Designing a minibinder for a BadM/Rrf2 family transcriptional regulator

The target, a regulator from Eubacteriales: MKISTKGRYGLEAIVDLAIHSSEGRVSLKSIAERCGMSEAYILQIFLILRRAGIVESIRGAQGGYVLARDPSQITVGEILTVLEGPLAPVPCIAEKTKRSKSSCERYENCTARSFWEKIMNTLNDVANSITVEDLVKCYNSTVSQNTELEYYI

The starting binder, 71 residues long: GFADAFEVLLSIYDLLSDIIRRLLRRRRRARRRRGGRNDDDDEQEDRQAARALNQLMGRFFRRFFDDLRRF

Co-folded model of the target and the binder:
């Protein structure tokens, strides 16, 4: 399964928003310019994210976006699930409409299905343990982020 | 199956790696406009960020495999 363009751009835009939120609210135009994305496309993504409670919009001359929650409370799994749907490596087998209707033995062969559901749940649990704050920390892990070092070194 | 779940994890890793690299590239470009730092500092930034991401993703992969070994 591949993560779509929407998922890639949405996650990148959220991390960009988190990085620049310390300077106040962040305009969609600035996110679009930094990320090399069309403003219209980012707006479509942010409307979805706003409906999910991940970002909030601010109207008026000071218009822009902020994160709706602390970056430590927003996960990569959450963002990708909202934009891509469930992080399932294989769709859950559709209802047992064929072959399983009579004896349920194929349906009752849930050992393999239960194992894949456990793998799926484990994948989602791990993806939901990675936060936007973790990514911001990776971005900020460099010595160059220290303003005093930049001025005196 | 299992191979498919591993592919999703790798896709997430590739995605996060690409995002971090793009963000750092933009930061360096902005700094150069202001008369910023030399190329050695840029390479150190990339290495530091890559190490941090690899440590994060290493915990992620270890947790994934540890959780699955219990079944």
């Amino acid at each position: 399964m591949k993560i779509s363009t929407k998922g890639r751009y949405g996650l990148e835009a959220i991390v960009d928003l988190a990085i620049h939120s310390s300077e106040g609210r962040v305009s969609l135009k600035s996110i679009a310019e930094r990320c090399g994305m069309s403003e219209a496309y980012i707006l479509q993504i942010f409307l979805i994210l706003r409906r999910a409670g991940i970002v909030e919009s601010i109207r008026g001359a000071q218009g822009g976006y902020v994160l709706a929650r602390d970056p430590s409370q927003i996960t990569v799994g959450e963002i990708l699930t909202v934009l891509e749907g469930p992080l399932a490596p294989v769709p859950c087998i559709a209802e047992k409409t064929k072959r399983s209707k009579s004896s349920c033995e194929r349906y009752e062969n849930c050992t393999a299905r239960s194992f894949w559901e456990k793998i799926m749940n484990t994948l989602n649990d791990v993806a939901n343990s990675i936060t936007v704050e973790d990514l911001v920390k990776c971005y900020n892990s460099t010595v160059s982020q220290n303003t005093e070092l930049e001025y005196y070194i | 199956g299992f191979a498919d779940a591993f592919e999703v994890l790798l896709s997430i890793y590739d995605l996060l790696s690409d995002i971090i690299r793009r963000l750092l590239r933009r930061r360096r470009r902005a700094r150069r406009r202001r008369g910023g730092r030399n190329d050695d500092d840029d390479e150190q930034e990339d290495r530091q960020a890559a190490r941090a991401l690899n440590q994060l993703m290493g915990r992620f992969f270890r947790r994934f495999f540890d959780d699955l070994r219990r079944f």

The binder lays two helices across a largely helical site. A hydrophobic stretch of the target, including Leu11, Leu123, Val126, Ile130 and Leu135, is accompanied by charged residues such as Glu12, Asp125 and Asp134. All structures and outcomes here are computed, with nothing measured in a lab. Each candidate mutates the binder and is compared with the parent sequence, the best design up to that point.

1. Suppose we change isoleucine 20 to valine and phenylalanine 60 to methionine. Is that an upgrade? Result: Yes, a predicted upgrade, and this becomes the parent sequence. In the first helix, Val20 keeps target Cys138 but loses Leu135. In the second, Met60 covers target Val126 and Ile130 as the ring did, while neighboring binder Arg59 gains a salt bridge to target Asp134. Flexible methionine may let the helices settle better, though neither mutation is tested alone.

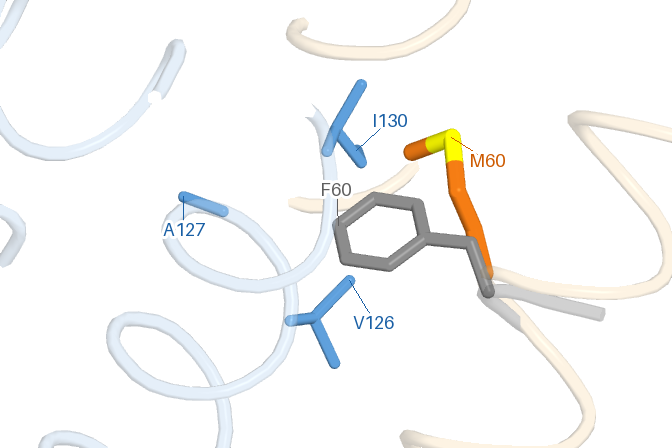
Phenylalanine 60 to methionine beside target Val126, Ala127 and Ile130, with the old side chain gray, the new one orange and target residues blue. Only one of the repeated predictions is pictured each time, with dashes for its possible hydrogen bonds; the text follows the consensus of the predictions, so the two can differ.

2. Do arginine 51 to phenylalanine and arginine 63 to tyrosine make the binder bind better? Result: No, predicted binding stays about the same, and the parent stands. Position 51 has no lasting target contact either way. Tyr63 rests on target Val126 and Ser129, as arginine did, and adds Asp125, so the ring appears to substitute for arginine's long stem.

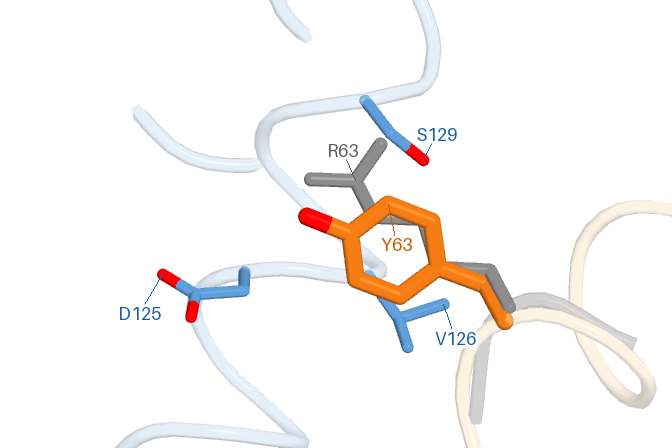
Arginine 63 to tyrosine, with target Asp125, Val126 and Ser129.

3. What is the verdict on valine 8 to threonine, isoleucine 19 to threonine and aspartate 67 to arginine? Result: Favorable, with stronger predicted binding, and all three carry forward. Binder Asp67 sat near the like-charged target Asp125, whereas Arg67 forms a salt bridge with it. Thr8 keeps target Leu123 and adds a hydrogen bond to the Met1 backbone, while Thr19 retains target Leu11 and Glu12. Relief of repulsion plausibly contributes, but the credit belongs to the set.

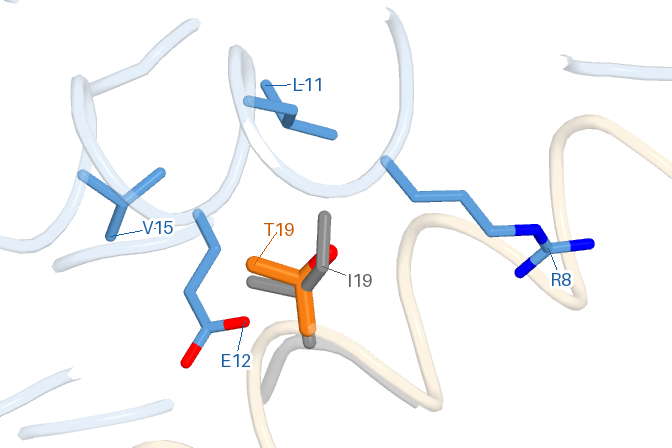
Binder isoleucine 19 to threonine, with target Arg8, Leu11, Glu12 and Val15.

4. Would leucine 16 to glutamate and arginine 67 to valine be an upgrade? Result: No, the prediction is more of a wash, and neither is kept. Glu16 holds target Val76 and Leu135 but loses Ile130. Val67 keeps target Thr122 and gives up the Asp125 bridge, suggesting that removing the earlier aspartate may matter more than pairing charges. The contacts do not explain why glutamate is tolerated among hydrophobic neighbors.

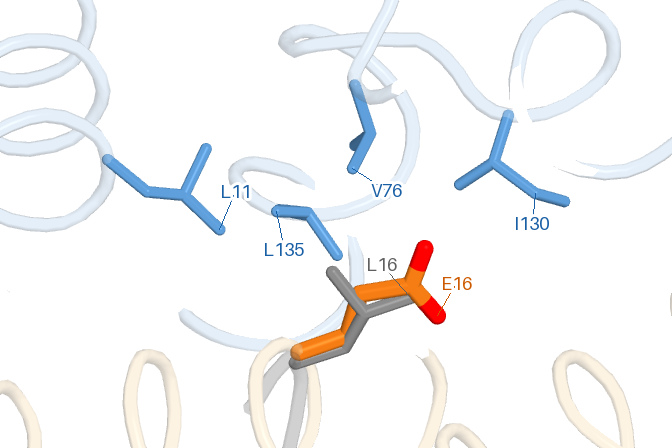
Leucine 16 to glutamate, with target Leu11, Val76, Ile130 and Leu135.

5. Do isoleucine 12 to leucine, alanine 30 to arginine and alanine 49 to valine improve binding? Result: Yes, predicted binding goes up, giving a new parent sequence. Leu12 settles against target Ala127, which isoleucine only grazed, perhaps because leucine branches farther from the backbone. Arg30 reaches target Arg34, where alanine had no stable contact. Val49 remains at the fringe of target Cys138 and Ser141. The individual contributions cannot be separated.

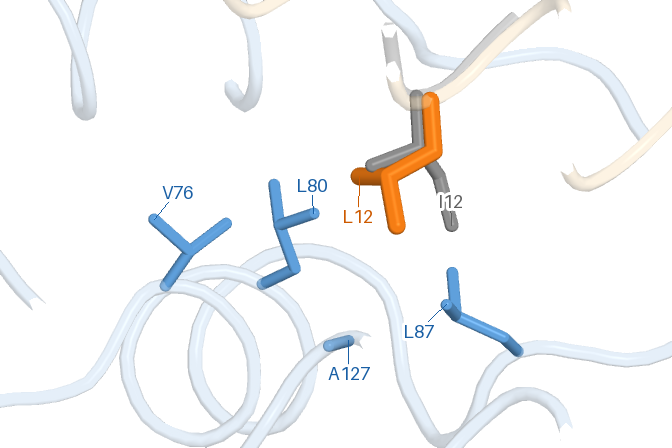
Isoleucine 12 to leucine, with target Val76, Leu80, Leu87 and Ala127.

6. What is the verdict on alanine 5 to isoleucine, leucine 23 to isoleucine and glutamine 48 to leucine? Result: Indifferent, with no real predicted change, so the parent stays. Ile5 reaches target Trp116 and Ile119, and Ile23 trades target Asp16 for target Ile19. Leu48 loses a backbone hydrogen bond with target Ser141 but still lies against it. Gains in packing may offset the losses.

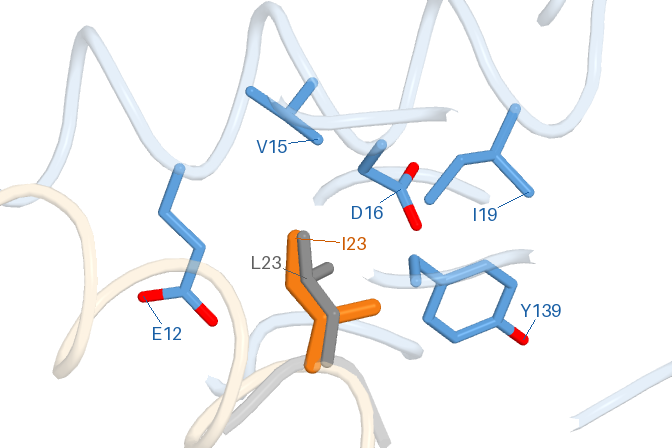
Leucine 23 to isoleucine, with target Glu12, Val15, Asp16, Ile19 and Tyr139.

7. Suppose we change leucine 24 to phenylalanine, glutamine 48 to leucine and arginine 63 to glutamine. Is that an upgrade? Result: No, a predicted downgrade, and it is dropped. Phe24 only brushes target Tyr139, where leucine sat snugly. Gln63 hydrogen-bonds to target Ser129 but lacks this parent's salt bridge to Asp125. Since Leu48 is tolerated in candidate 6, the other mutations are likelier causes.

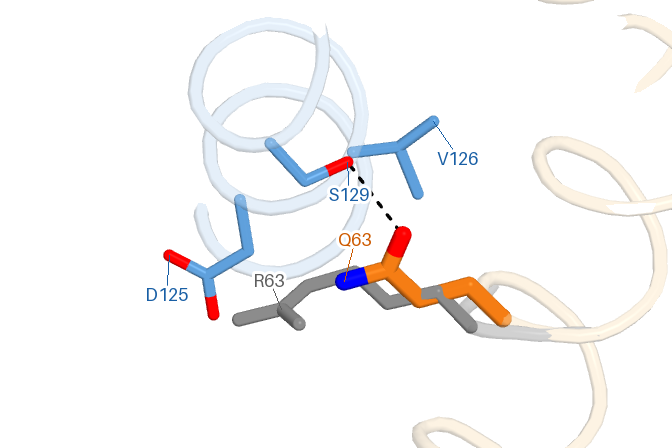
Arginine 63 to glutamine, with target Asp125, Val126 and Ser129.

8. Do phenylalanine 2 to tyrosine, phenylalanine 64 to arginine and phenylalanine 71 to alanine improve binding? Result: No, predicted binding is far worse, and the parent stands. Binder Phe64 covered target Thr122, Leu123 and Val126. Arginine leaves the hydrophobic pair for Asp125 and Ser129, as might suit a charged group. Tyr2 moves from target Phe115 to Trp116, and Ala71 loses target Lys118. Lost aromatic packing is a plausible cause.

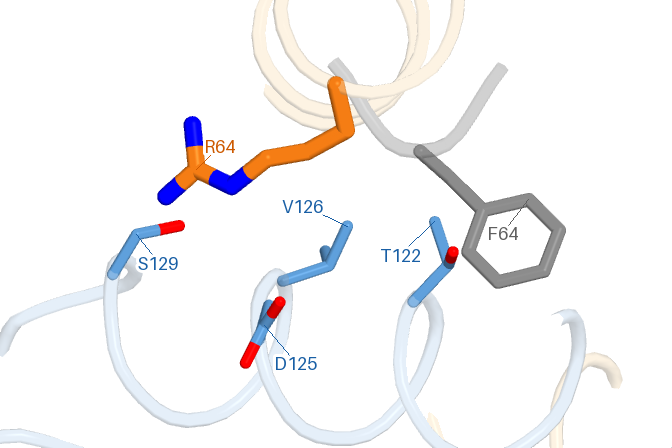
Phenylalanine 64 to arginine, with target Thr122, Asp125, Val126 and Ser129 and the old binder laid onto the new pose.

9. What is the verdict on arginine 26 to histidine, methionine 60 to alanine and leucine 68 to phenylalanine? Result: Unfavorable, with much weaker predicted binding, so none is kept. His26 loses the salt bridge to target Glu12, and Phe68 trades target Thr122 for Phe115. Ala60 scarcely reaches target Val126 and Ile130, probably leaving a gap. Binder Arg59 and Arg63 lose their salt bridges too.

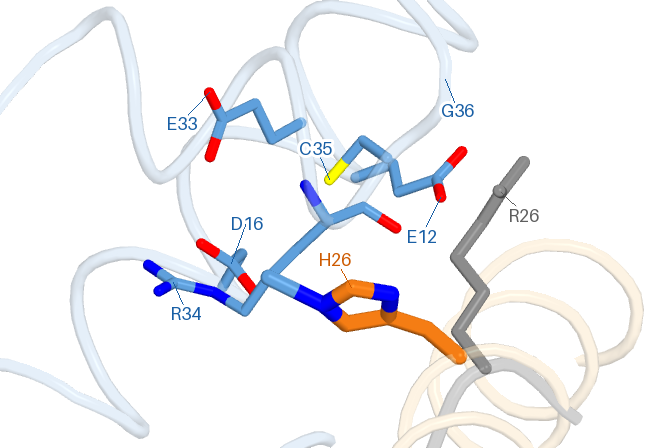
Arginine 26 to histidine, with target Glu12, Asp16, Arg34 and Cys35.

10. Would leucine 23 to phenylalanine, alanine 52 to isoleucine and arginine 59 to lysine be an upgrade? Result: No, a large predicted downgrade, and the parent stays. Phe23 adds target Ile19 and Ile52 keeps target Cys138, yet binder Thr19, Val20 and Leu53 each lose packing. The added bulk may prop the helices away from the surface. Lys59 gives up arginine's links to target Asp134 and the Ser129 backbone.

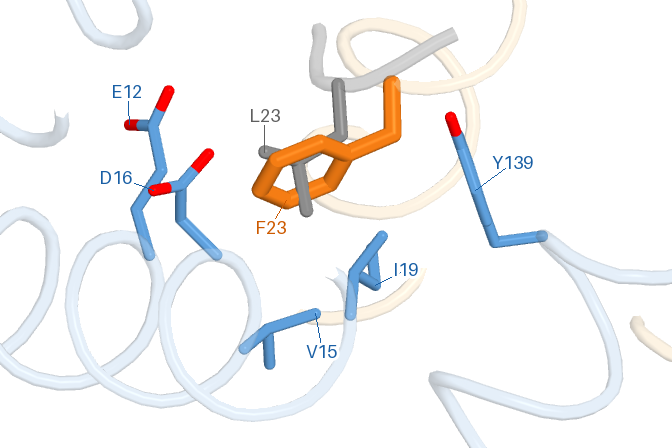
Leucine 23 to phenylalanine, with target Glu12, Val15, Asp16, Ile19 and Tyr139.

11. Do leucine 12 to isoleucine, arginine 26 to tyrosine and glutamate 45 to tyrosine improve binding? Result: No, the candidate is predicted to bind worse and is set aside. Restoring Ile12 loosens the contact with target Ala127, consistent with a preference for leucine. Tyr26 leans on target Arg34 without arginine's salt bridge or hydrogen bonds. Tyr45 meets target Thr142 as glutamate did.

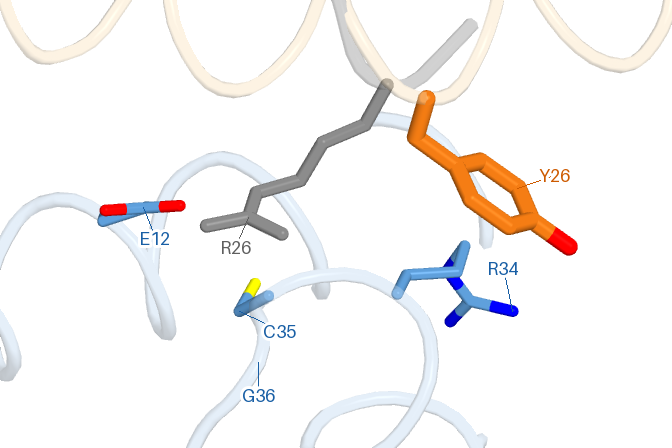
Arginine 26 to tyrosine, with target Glu12, Arg34, Cys35 and Gly36.

12. What is the verdict on glycine 1 to asparagine, leucine 15 to serine and glutamate 45 to threonine? Result: Unfavorable, with weaker predicted binding, so the parent stands. Binder Leu15 nestled among target Ile3, Arg8, Leu11 and Leu80. Small, polar serine only skims Ile3 and Arg8, which is probably costly in so hydrophobic a pocket. Thr45 also loses target Thr142, while Asn1 gains firmer contact with target Trp116.

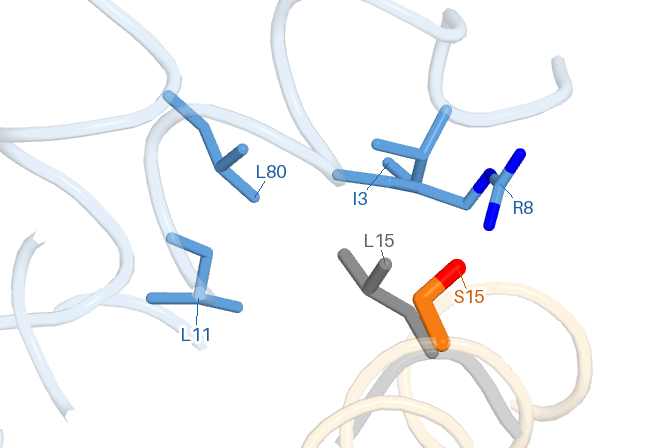
Leucine 15 to serine, with target Ile3, Arg8, Leu11 and Leu80.

13. Suppose we change arginine 27 to glutamine, valine 49 to tyrosine and phenylalanine 64 to proline. Is that an upgrade? Result: No, a steep predicted downgrade, and it is discarded. In the parent, Arg27 lies against target Tyr139 and Phe64 covers the patch around target Leu123. This candidate cannot be placed reliably, so its contacts are unknown. Proline may disrupt the second helix as well as removing the ring.

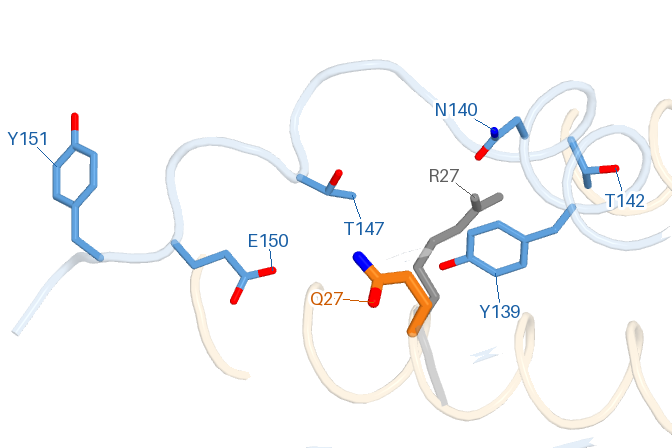
Arginine 27 to glutamine, with target Tyr139, Asn140, Thr142 and Thr147.

14. Do arginine 26 to leucine, glutamine 48 to methionine and arginine 59 to lysine improve binding? Result: No, predicted binding stays about level, and the parent is retained. Leu26 keeps target Cys35 but loses the Glu12 bridge, Lys59 loses its hold on the target, and Met48 lies along target Ser141 and Thr142. Both arginines seem replaceable, although a new bridge from binder Asp18 to target Arg8 may compensate. This points suspicion toward the other positions mutated in candidates 9 and 10.

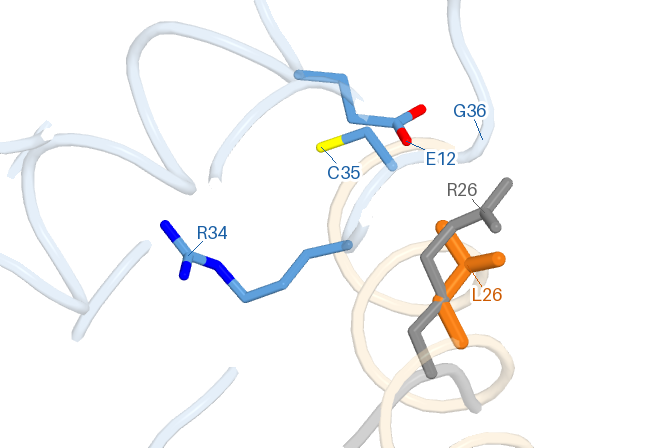
Arginine 26 to leucine, with target Glu12, Arg34, Cys35 and Gly36.

15. What is the verdict on arginine 27 to threonine and phenylalanine 64 to serine? Result: Unfavorable, with far weaker predicted binding, and neither is kept. Thr27 retains target Tyr139 and adds a hydrogen bond to it. Ser64 loses target Leu123 and hardly reaches Thr122 or Val126, and the binder shifts on the target. The missing ring is the likelier cause.

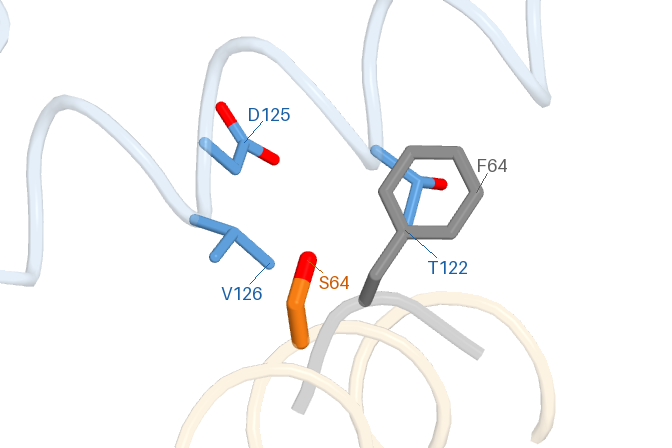
Phenylalanine 64 to serine, with target Thr122, Asp125 and Val126 and the old binder laid onto the new pose.

16. Would leucine 9 to tyrosine, leucine 56 to lysine and phenylalanine 64 to isoleucine be an upgrade? Result: No, a large predicted downgrade, and the parent stands. Binder Leu9 and Phe64 both pressed on target Leu123 and Val126. Now Tyr9 merely grazes Leu123, and Ile64 keeps only target Thr122. Lys56 adds a salt bridge to target Asp134, apparently too little to replace that packing.

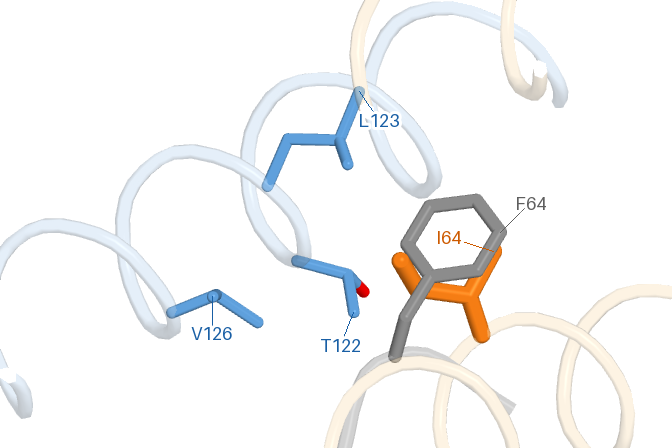
Phenylalanine 64 to isoleucine, with target Thr122, Leu123 and Val126.

The best design is candidate 5, which combines its own mutations with those of candidates 1 and 3. Its interface is confidently modelled, and it is predicted to bind far better than the start.

Final sequence: GFADAFETLLSLYDLLSDTVRRLLRRRRRRRRRRGGRNDDDDEQEDRQVARALNQLMGRMFRRFFDRLRRF

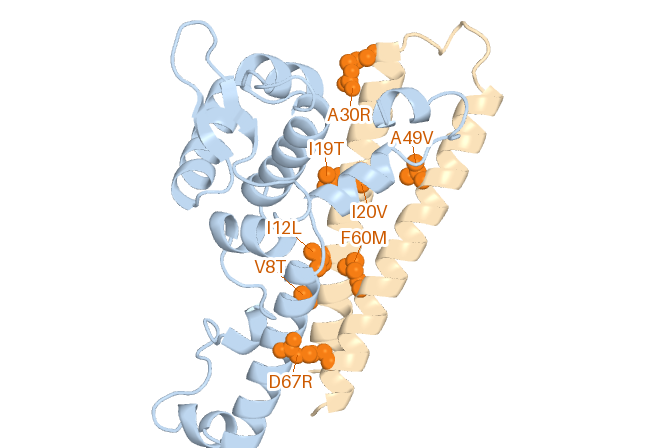
The final complex, with the target pale blue, the binder pale orange and side chains that differ from the start as orange spheres.

The predictions favor well-fitted hydrophobic side chains on both binder helices: phenylalanine at 64 and leucine at 9 over target Leu123 and Val126, methionine at 60 against target Val126 and Ile130, leucine at 12 against target Ala127, and leucine at 15 in the pocket by target Leu11. Every mutation comes with others, so these preferences are inferences. The best supported is Phe64, since every candidate replacing it fares far worse.

Near target Asp125, the predictions favor arginine at binder position 63 and a nonacidic residue at 67, while the salt bridges from binder positions 26 and 59 appear optional. They argue against shrinking binder positions 15, 60 or 64, placing proline in the second helix, or adding bulk at 23, 24 and 52, where leucine, leucine and alanine fit the modelled surface.